The starting design was a helical minibinder of 80 residues, modelled against a CopG family transcriptional regulator from Alphaproteobacteria. Its fourth helix supplied most of the interface, with help from the third and fifth.

Target sequence: MSRRPFAFALAGGFLALSSVAWAAEDNTITVYKSPWCGCCELWTEAVEAAGYKVAVHDMEDLSSIKAQAGIPDDMQACHTAVTGGDRKYIIEGHVPLEAVEKMLSERPDIRGIAVPGMPQGSLGMGDDPTAQYTVYTLGQNPADPPVPYLETGQ

Starting binder sequence: PFEDLTVEELLNDDVVERAIAEAEASMENMVEAYLAFKRLPAEVMSYPPEEKKRFRKNFVRFQKAMMRKHFGPFNALMQQ

Computed backbone of the complex, before any changes:
Amino acid sequence: MSRRPFAFALAGGFLALSSVAWAAEDNTITVYKSPWCGCCELWTEAVEAAGYKVAVHDMEDLSSIKAQAGIPDDMQACHTAVTGGDRKYIIEGHVPLEAVEKMLSERPDIRGIAVPGMPQGSLGMGDDPTAQYTVYTLGQNPADPPVPYLETGQ
Amino acid sequence: PFEDLTVEELLNDDVVERAIAEAEASMENMVEAYLAFKRLPAEVMSYPPEEKKRFRKNFVRFQKAMMRKHFGPFNALMQQ
Repeated sequence: MSRRPFAFALAGGFLALSSVAWAAEDNTITVYKSPWCGCCELWTEAVEAAGYKVAVHDMEDLSSIKAQAGIPDDMQACHTAVTGGDRKYIIEGHVPLEAVEKMLSERPDIRGIAVPGMPQGSLGMGDDPTAQYTVYTLGQNPADPPVPYLETGQ
Repeated sequence: PFEDLTVEELLNDDVVERAIAEAEASMENMVEAYLAFKRLPAEVMSYPPEEKKRFRKNFVRFQKAMMRKHFGPFNALMQQ
């Protein structure tokens, strides 16, 4: 019984600080990109304009980041992003905001989503709403093949 | 012509602004300017950090302008 008054004060102070810190960063998207990449910067700017807090890490070589994220060779693109919060998601390449928002709303049991390469009309690559390309899931098991998540231009 | 552009010229904002305008007007100028930007980074790597950053910023400015004006041809050029 005497521990409840301390647990209330500790829980409030301790948990509140931890929760506030994570809540303050849960709309953060960290972008790893080449400092030479113009289309990567356009994608980054579009994400920031949509209301996300963006942290940029310019790197000359992204191969180790993509390997650590377990991104299959056929899913790789110009830049790699990671969402903030308790449940982190990978965003590989020129993923449209619709797919990012769908993923963050649904919180599926996947590692992330990808748009391989640099499809013409994708976000940061001309921004054409009629452009047709596929957003793929990156499964929790890296050996699982990517699965279509969203078809654009429908 | 843009094939003879130097790092010093591409650090000059007025030169880069004119190169962008000429590349917007002519795909031949776009190709030549892009190739100049692509071949010079090895030289730039030995420059002071501030000048290296300015060169990168100007190259990104150029790429963004070409993506807006010449999306298809510039995308094909970047894929080479």

All structures and outcomes described here came from computation, not from experiment.

At one end of the interface, binder residues P41, F55, R56, F59 and V60 gathered around W36, a tryptophan in a target loop, and R56 also formed a salt bridge with target E60. In the middle, binder Q63 hydrogen bonded to the backbone of target W36 and G38, while binder K64 paired with E41 and E45 on a target helix. Further along, binder M67 lay against target L42 and M125, and binder F71, N75 and Q79 met the target loop residues M118, Q120, M125 and G126.

In trial 1, introducing P41Q into helix 3 was predicted to raise binding greatly. Glutamine rested against target W36 as proline had, and binder M45 now reached the tryptophan too. Proline lacks a backbone NH and constrains a helix, so replacing it may have let helix 3 settle better around the ring. This variant became the parent, the design on which further mutations were made.

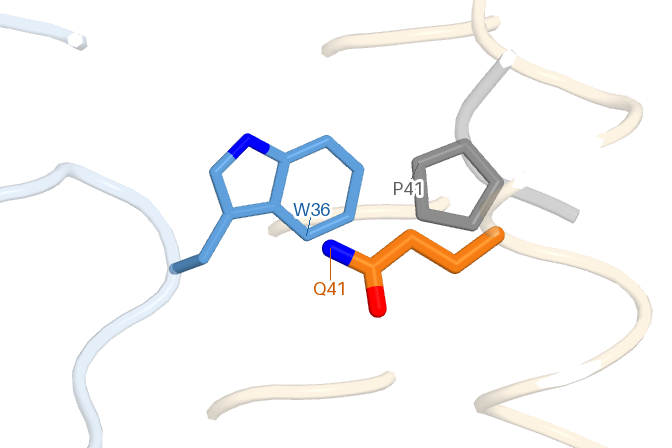
P41Q beside target W36, with the old side chain in gray, the new one in orange and the target in blue. Throughout, dashed lines are the polar contacts of just the one model drawn; the description keeps to bonds found in a majority of the models.

The binder carrying Q41I, in trial 2, fell far short of the parent in predicted binding. Isoleucine still touched target W36, so the contacts did not explain the drop. Its branch next to the backbone may have fitted less easily than the flexible glutamine, which was kept.

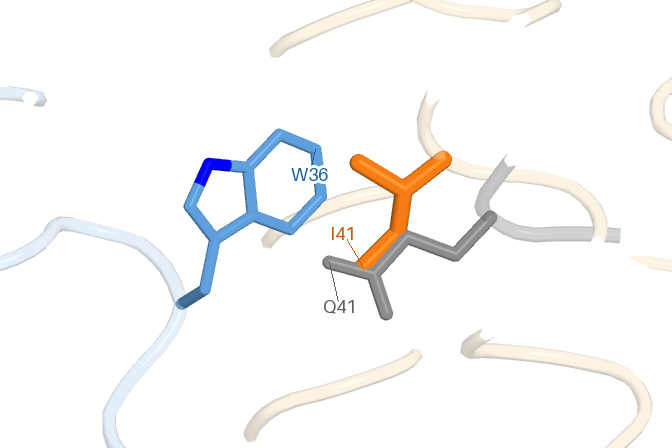
Q41I next to target W36.

Following Q41F in trial 3, the binder was expected to bind much more weakly. Phenylalanine lay against target W36 in place of glutamine, but binder M45 lost its contact there. The bulky ring may have crowded its neighbour, and the parent stayed as it was.

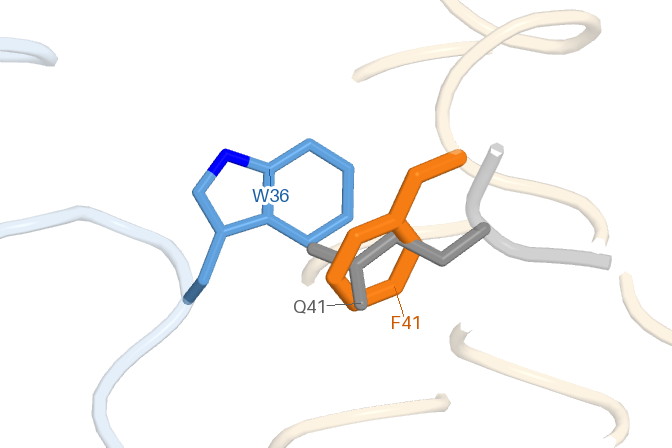
Q41F and the side chain of target W36.

With V60R in helix 4, trial 4, predicted binding suffered. Where valine had touched target W36, arginine also reached C37, G38 and E41, adding a salt bridge to E41 and a hydrogen bond to the P35 backbone. Binder R56 also gained a salt bridge with target E60. However, the new arginine sat near the positive charge of target K33. Repulsion or bulk may have outweighed the added contacts, and valine stayed.

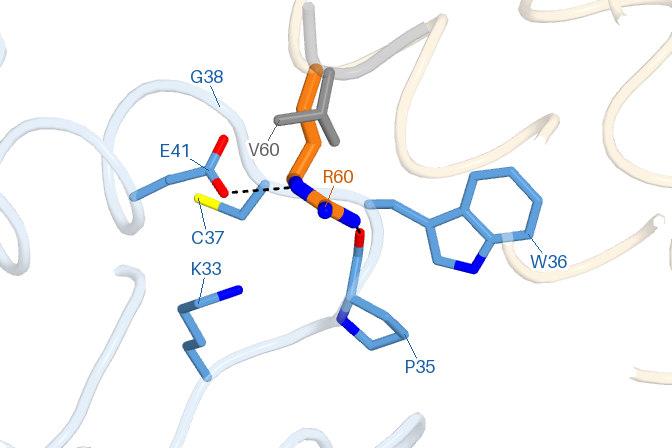
V60R among target K33, P35, W36, C37, G38 and E41.

Introducing V60H in trial 5 was predicted to lower binding sharply, and the mutation was set aside. The variant could not be placed reliably on the target, so what replaced valine's contact with target W36 was unknown. A rigid, polar ring may have been a poor fit for a space that suited a small hydrophobic group.

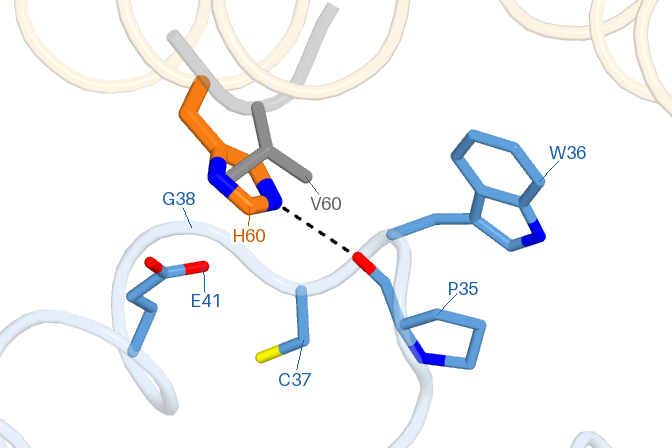
V60H with target P35, W36, C37, G38 and E41.

In trial 6, the binder carrying K52T in helix 4 roughly matched the parent in predicted binding. Lysine had leaned on target W36, whereas the shorter threonine only grazed it. That contact apparently contributed little, and the parent kept K52.

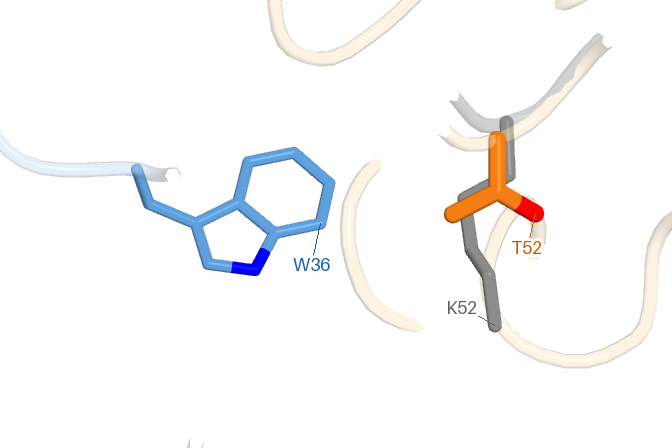
K52T near target W36.

Following K64N in helix 4, trial 7, modelled binding was much weaker. Lysine had laid its hydrocarbon stem on target L42 and paired its charged tip with target E45. Asparagine is short and neutral, so it probably could do neither, although the modelled complex was too uncertain to show its contacts. Lysine was retained.

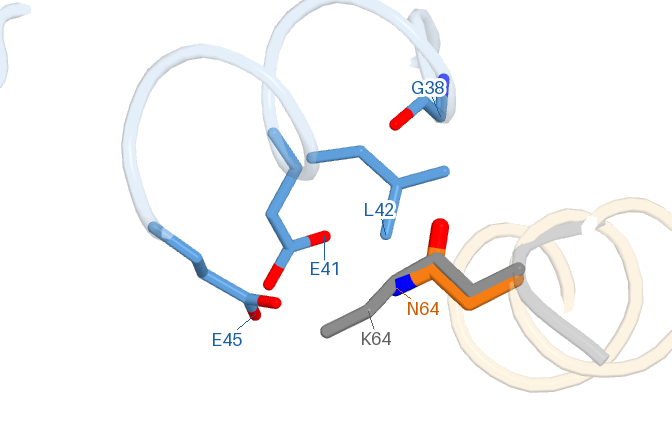
K64N with target G38, E41, L42 and E45.

As for F55Y in helix 4, trial 8, predicted binding declined and the parent stood. Both rings packed against target W36, leaving no clear explanation in the contacts. The added hydroxyl may have been costly to accommodate in a largely nonpolar spot.

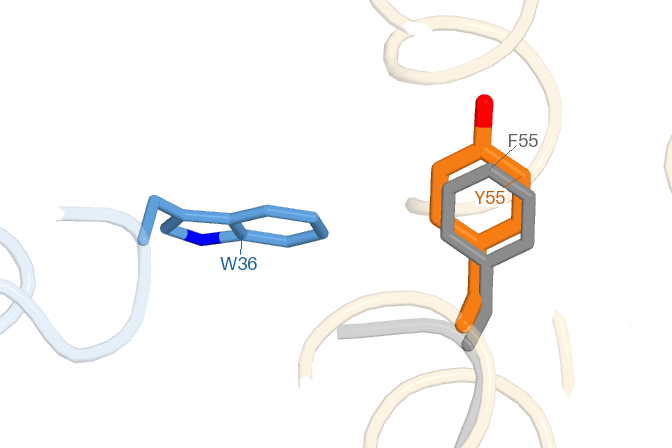
F55Y alongside target W36.

In trial 9, introducing Q63L into helix 4 was predicted to cut binding severely. Glutamine had sat against target G38 and hydrogen bonded to the backbone of target W36 and G38. No dependable arrangement emerged for leucine, whose side chain cannot form such bonds. The target backbone probably needed a polar partner here, and Q63 remained.

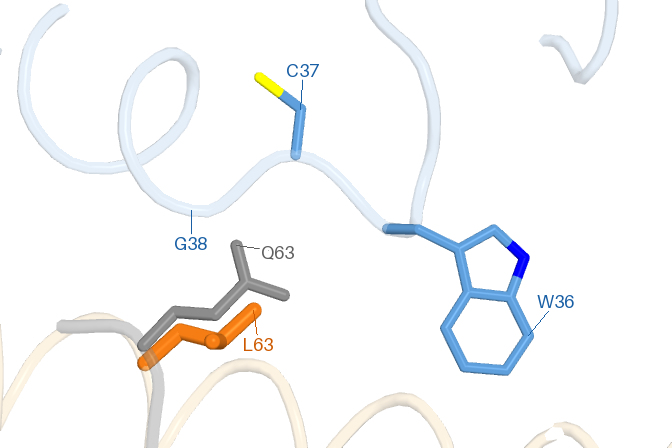
Q63L with target W36, C37 and G38.

The binder carrying F55R, in trial 10, was computed to bind far less well than the parent and was dropped. Phenylalanine's packing on target W36 was gone, and arginine found no consistent partner on the target. Together with the tyrosine result, this suggested that the position favored a wholly nonpolar ring.

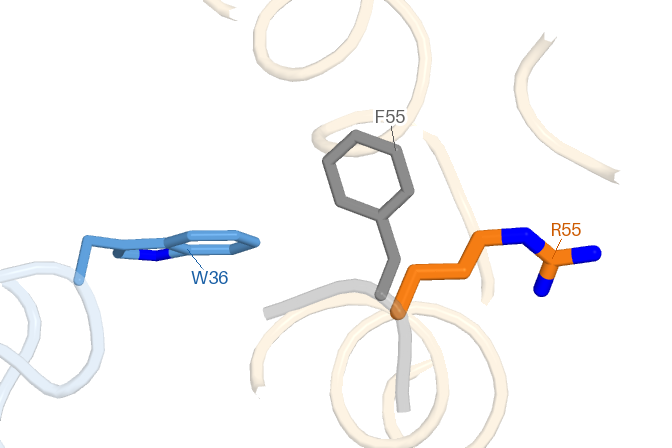
F55R in relation to target W36.

Following Q63H in trial 11, predicted binding was much weaker. Histidine touched target C37 and G38 and kept the hydrogen bond to the G38 backbone, while binder K64 gained a contact with G38. The bond to the target W36 backbone, however, was missing. With leucine also faring badly, the likely requirement was glutamine's particular reach and bonding geometry, and the parent kept it.

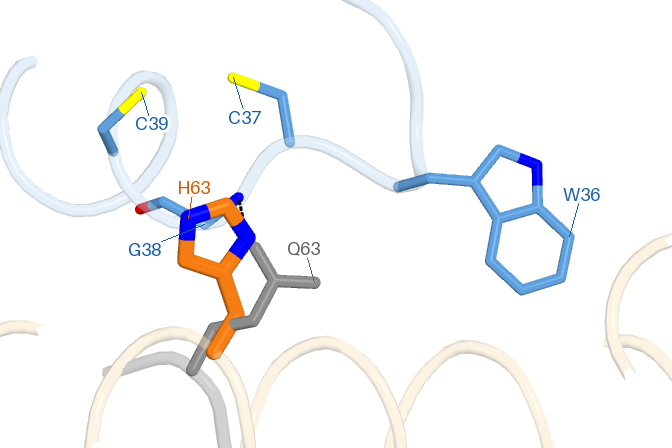
Q63H beside target W36, C37, G38 and C39.

With F59T in helix 4, trial 12, predicted binding suffered heavily. Threonine still met target W36, but it offered much less surface than phenylalanine, and binder M45 lost its own contact with the tryptophan. The large ring may have both covered W36 and supported the surrounding binder side chains. F59 was kept.

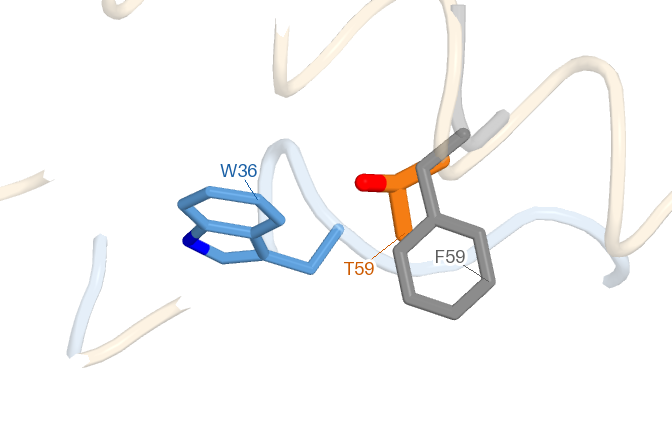
F59T next to target W36.

Introducing K64Y in trial 13 was expected to lower binding greatly, and it was not carried forward. The variant's position on the target was uncertain, so its contacts could not be read. Tyrosine could in principle cover target L42 as lysine had, but like asparagine it has no positive charge for target E45. Both results pointed to the value of the salt bridge.

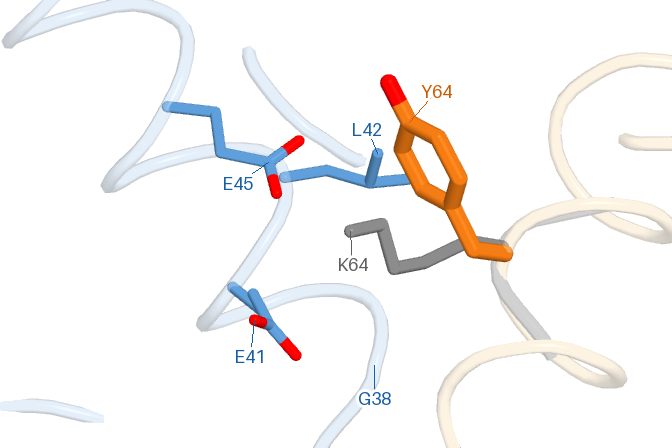
K64Y laid onto the parent's pose, with target G38, E41, L42 and E45.

In trial 14, the binder carrying M67L in helix 4 outperformed the parent in predicted binding. Leucine kept methionine's contacts with target L42 and M125 and added target C39, while binder K64 came to rest on target G38. The branched, less flexible side chain may have filled this hydrophobic patch more snugly. The variant, now holding P41Q and M67L, became the parent.

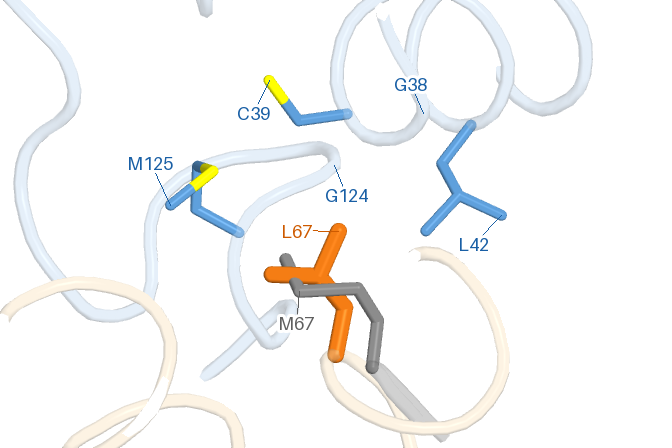
M67L among target G38, C39, L42, G124 and M125.

Following R56A in helix 4, trial 15, the binder was predicted to bind more strongly. Alanine touched target P35 and W36, just as arginine had. Elsewhere, binder V60 gained a contact with target G38, and binder R68 formed a salt bridge with target E45. In exchange, binder L67 and N75 left target M125, and N75 lost a hydrogen bond to the backbone of target M118. The small, helix-favoring alanine may have allowed helix 4 to seat a little differently. This variant became the parent.

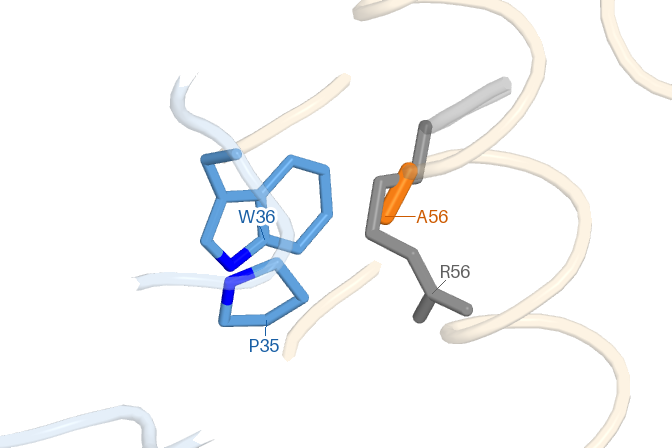
R56A beside target P35 and W36.

As for V60I in trial 16, predicted binding fell and the parent was unchanged. Isoleucine kept valine's contacts with target W36, G38 and E41 and added C37, while binder N75 and Q79 picked up target M125 and M118, respectively. But binder F59 came away from target W36, and binder K64 stopped packing against target G38 and E41. As with arginine and histidine, a side chain larger than valine seemed hard to accommodate.

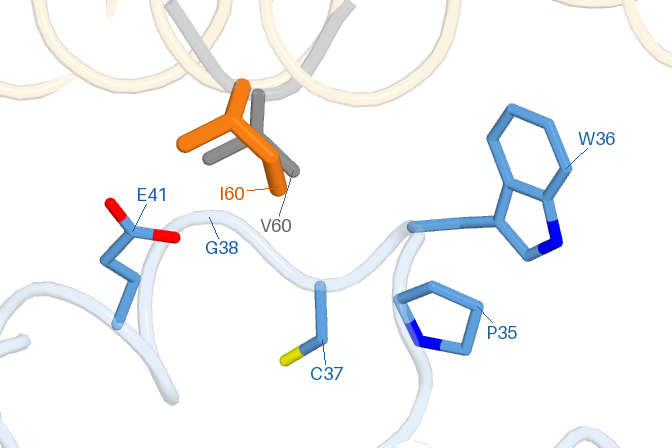
V60I among target P35, W36, C37, G38 and E41.

The best design overall carried P41Q, R56A and M67L. It ranked far above the starting design in predicted binding, and its interface was modelled with confidence.

Final binder sequence: PFEDLTVEELLNDDVVERAIAEAEASMENMVEAYLAFKRLQAEVMSYPPEEKKRFAKNFVRFQKAMLRKHFGPFNALMQQ

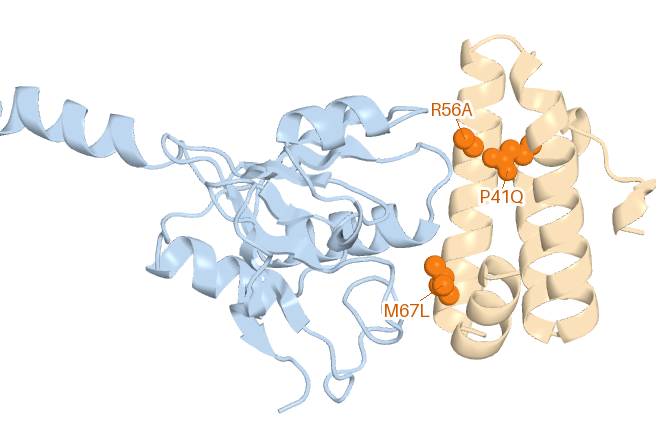
The whole final complex, with the target in pale blue, the binder in pale orange and the side chains changed by P41Q, R56A and M67L as orange spheres.

The predictions favored a binder that closely surrounded target W36, using Q41, V44 and M45 from helix 3 and K52, F55, A56, F59 and V60 from helix 4. Phenylalanine was preferred at 55 and 59, and small side chains at 56 and 60, namely alanine and valine. Position 41 did best with glutamine, while position 52 tolerated threonine.

Beyond the tryptophan, the predictions favored glutamine at binder position 63 to hydrogen bond with the target backbone, and lysine at 64 to pair with the acidic target residues E41 and E45, joined at E45 by binder R68. Leucine at binder position 67 suited target C39 and L42. Binder F71 covered target Q120, M125 and G126, although it was never varied.

The choices to avoid on the binder, by these predictions, were proline or bulky hydrophobic residues at 41, a hydroxyl or a charge at 55, loss of the ring at 59, larger residues at 60, loss of either backbone hydrogen bond at 63, and neutral residues at 64. Added contacts alone were a poor guide, since both V60R and V60I touched more of the target than valine did and were still predicted to bind less well.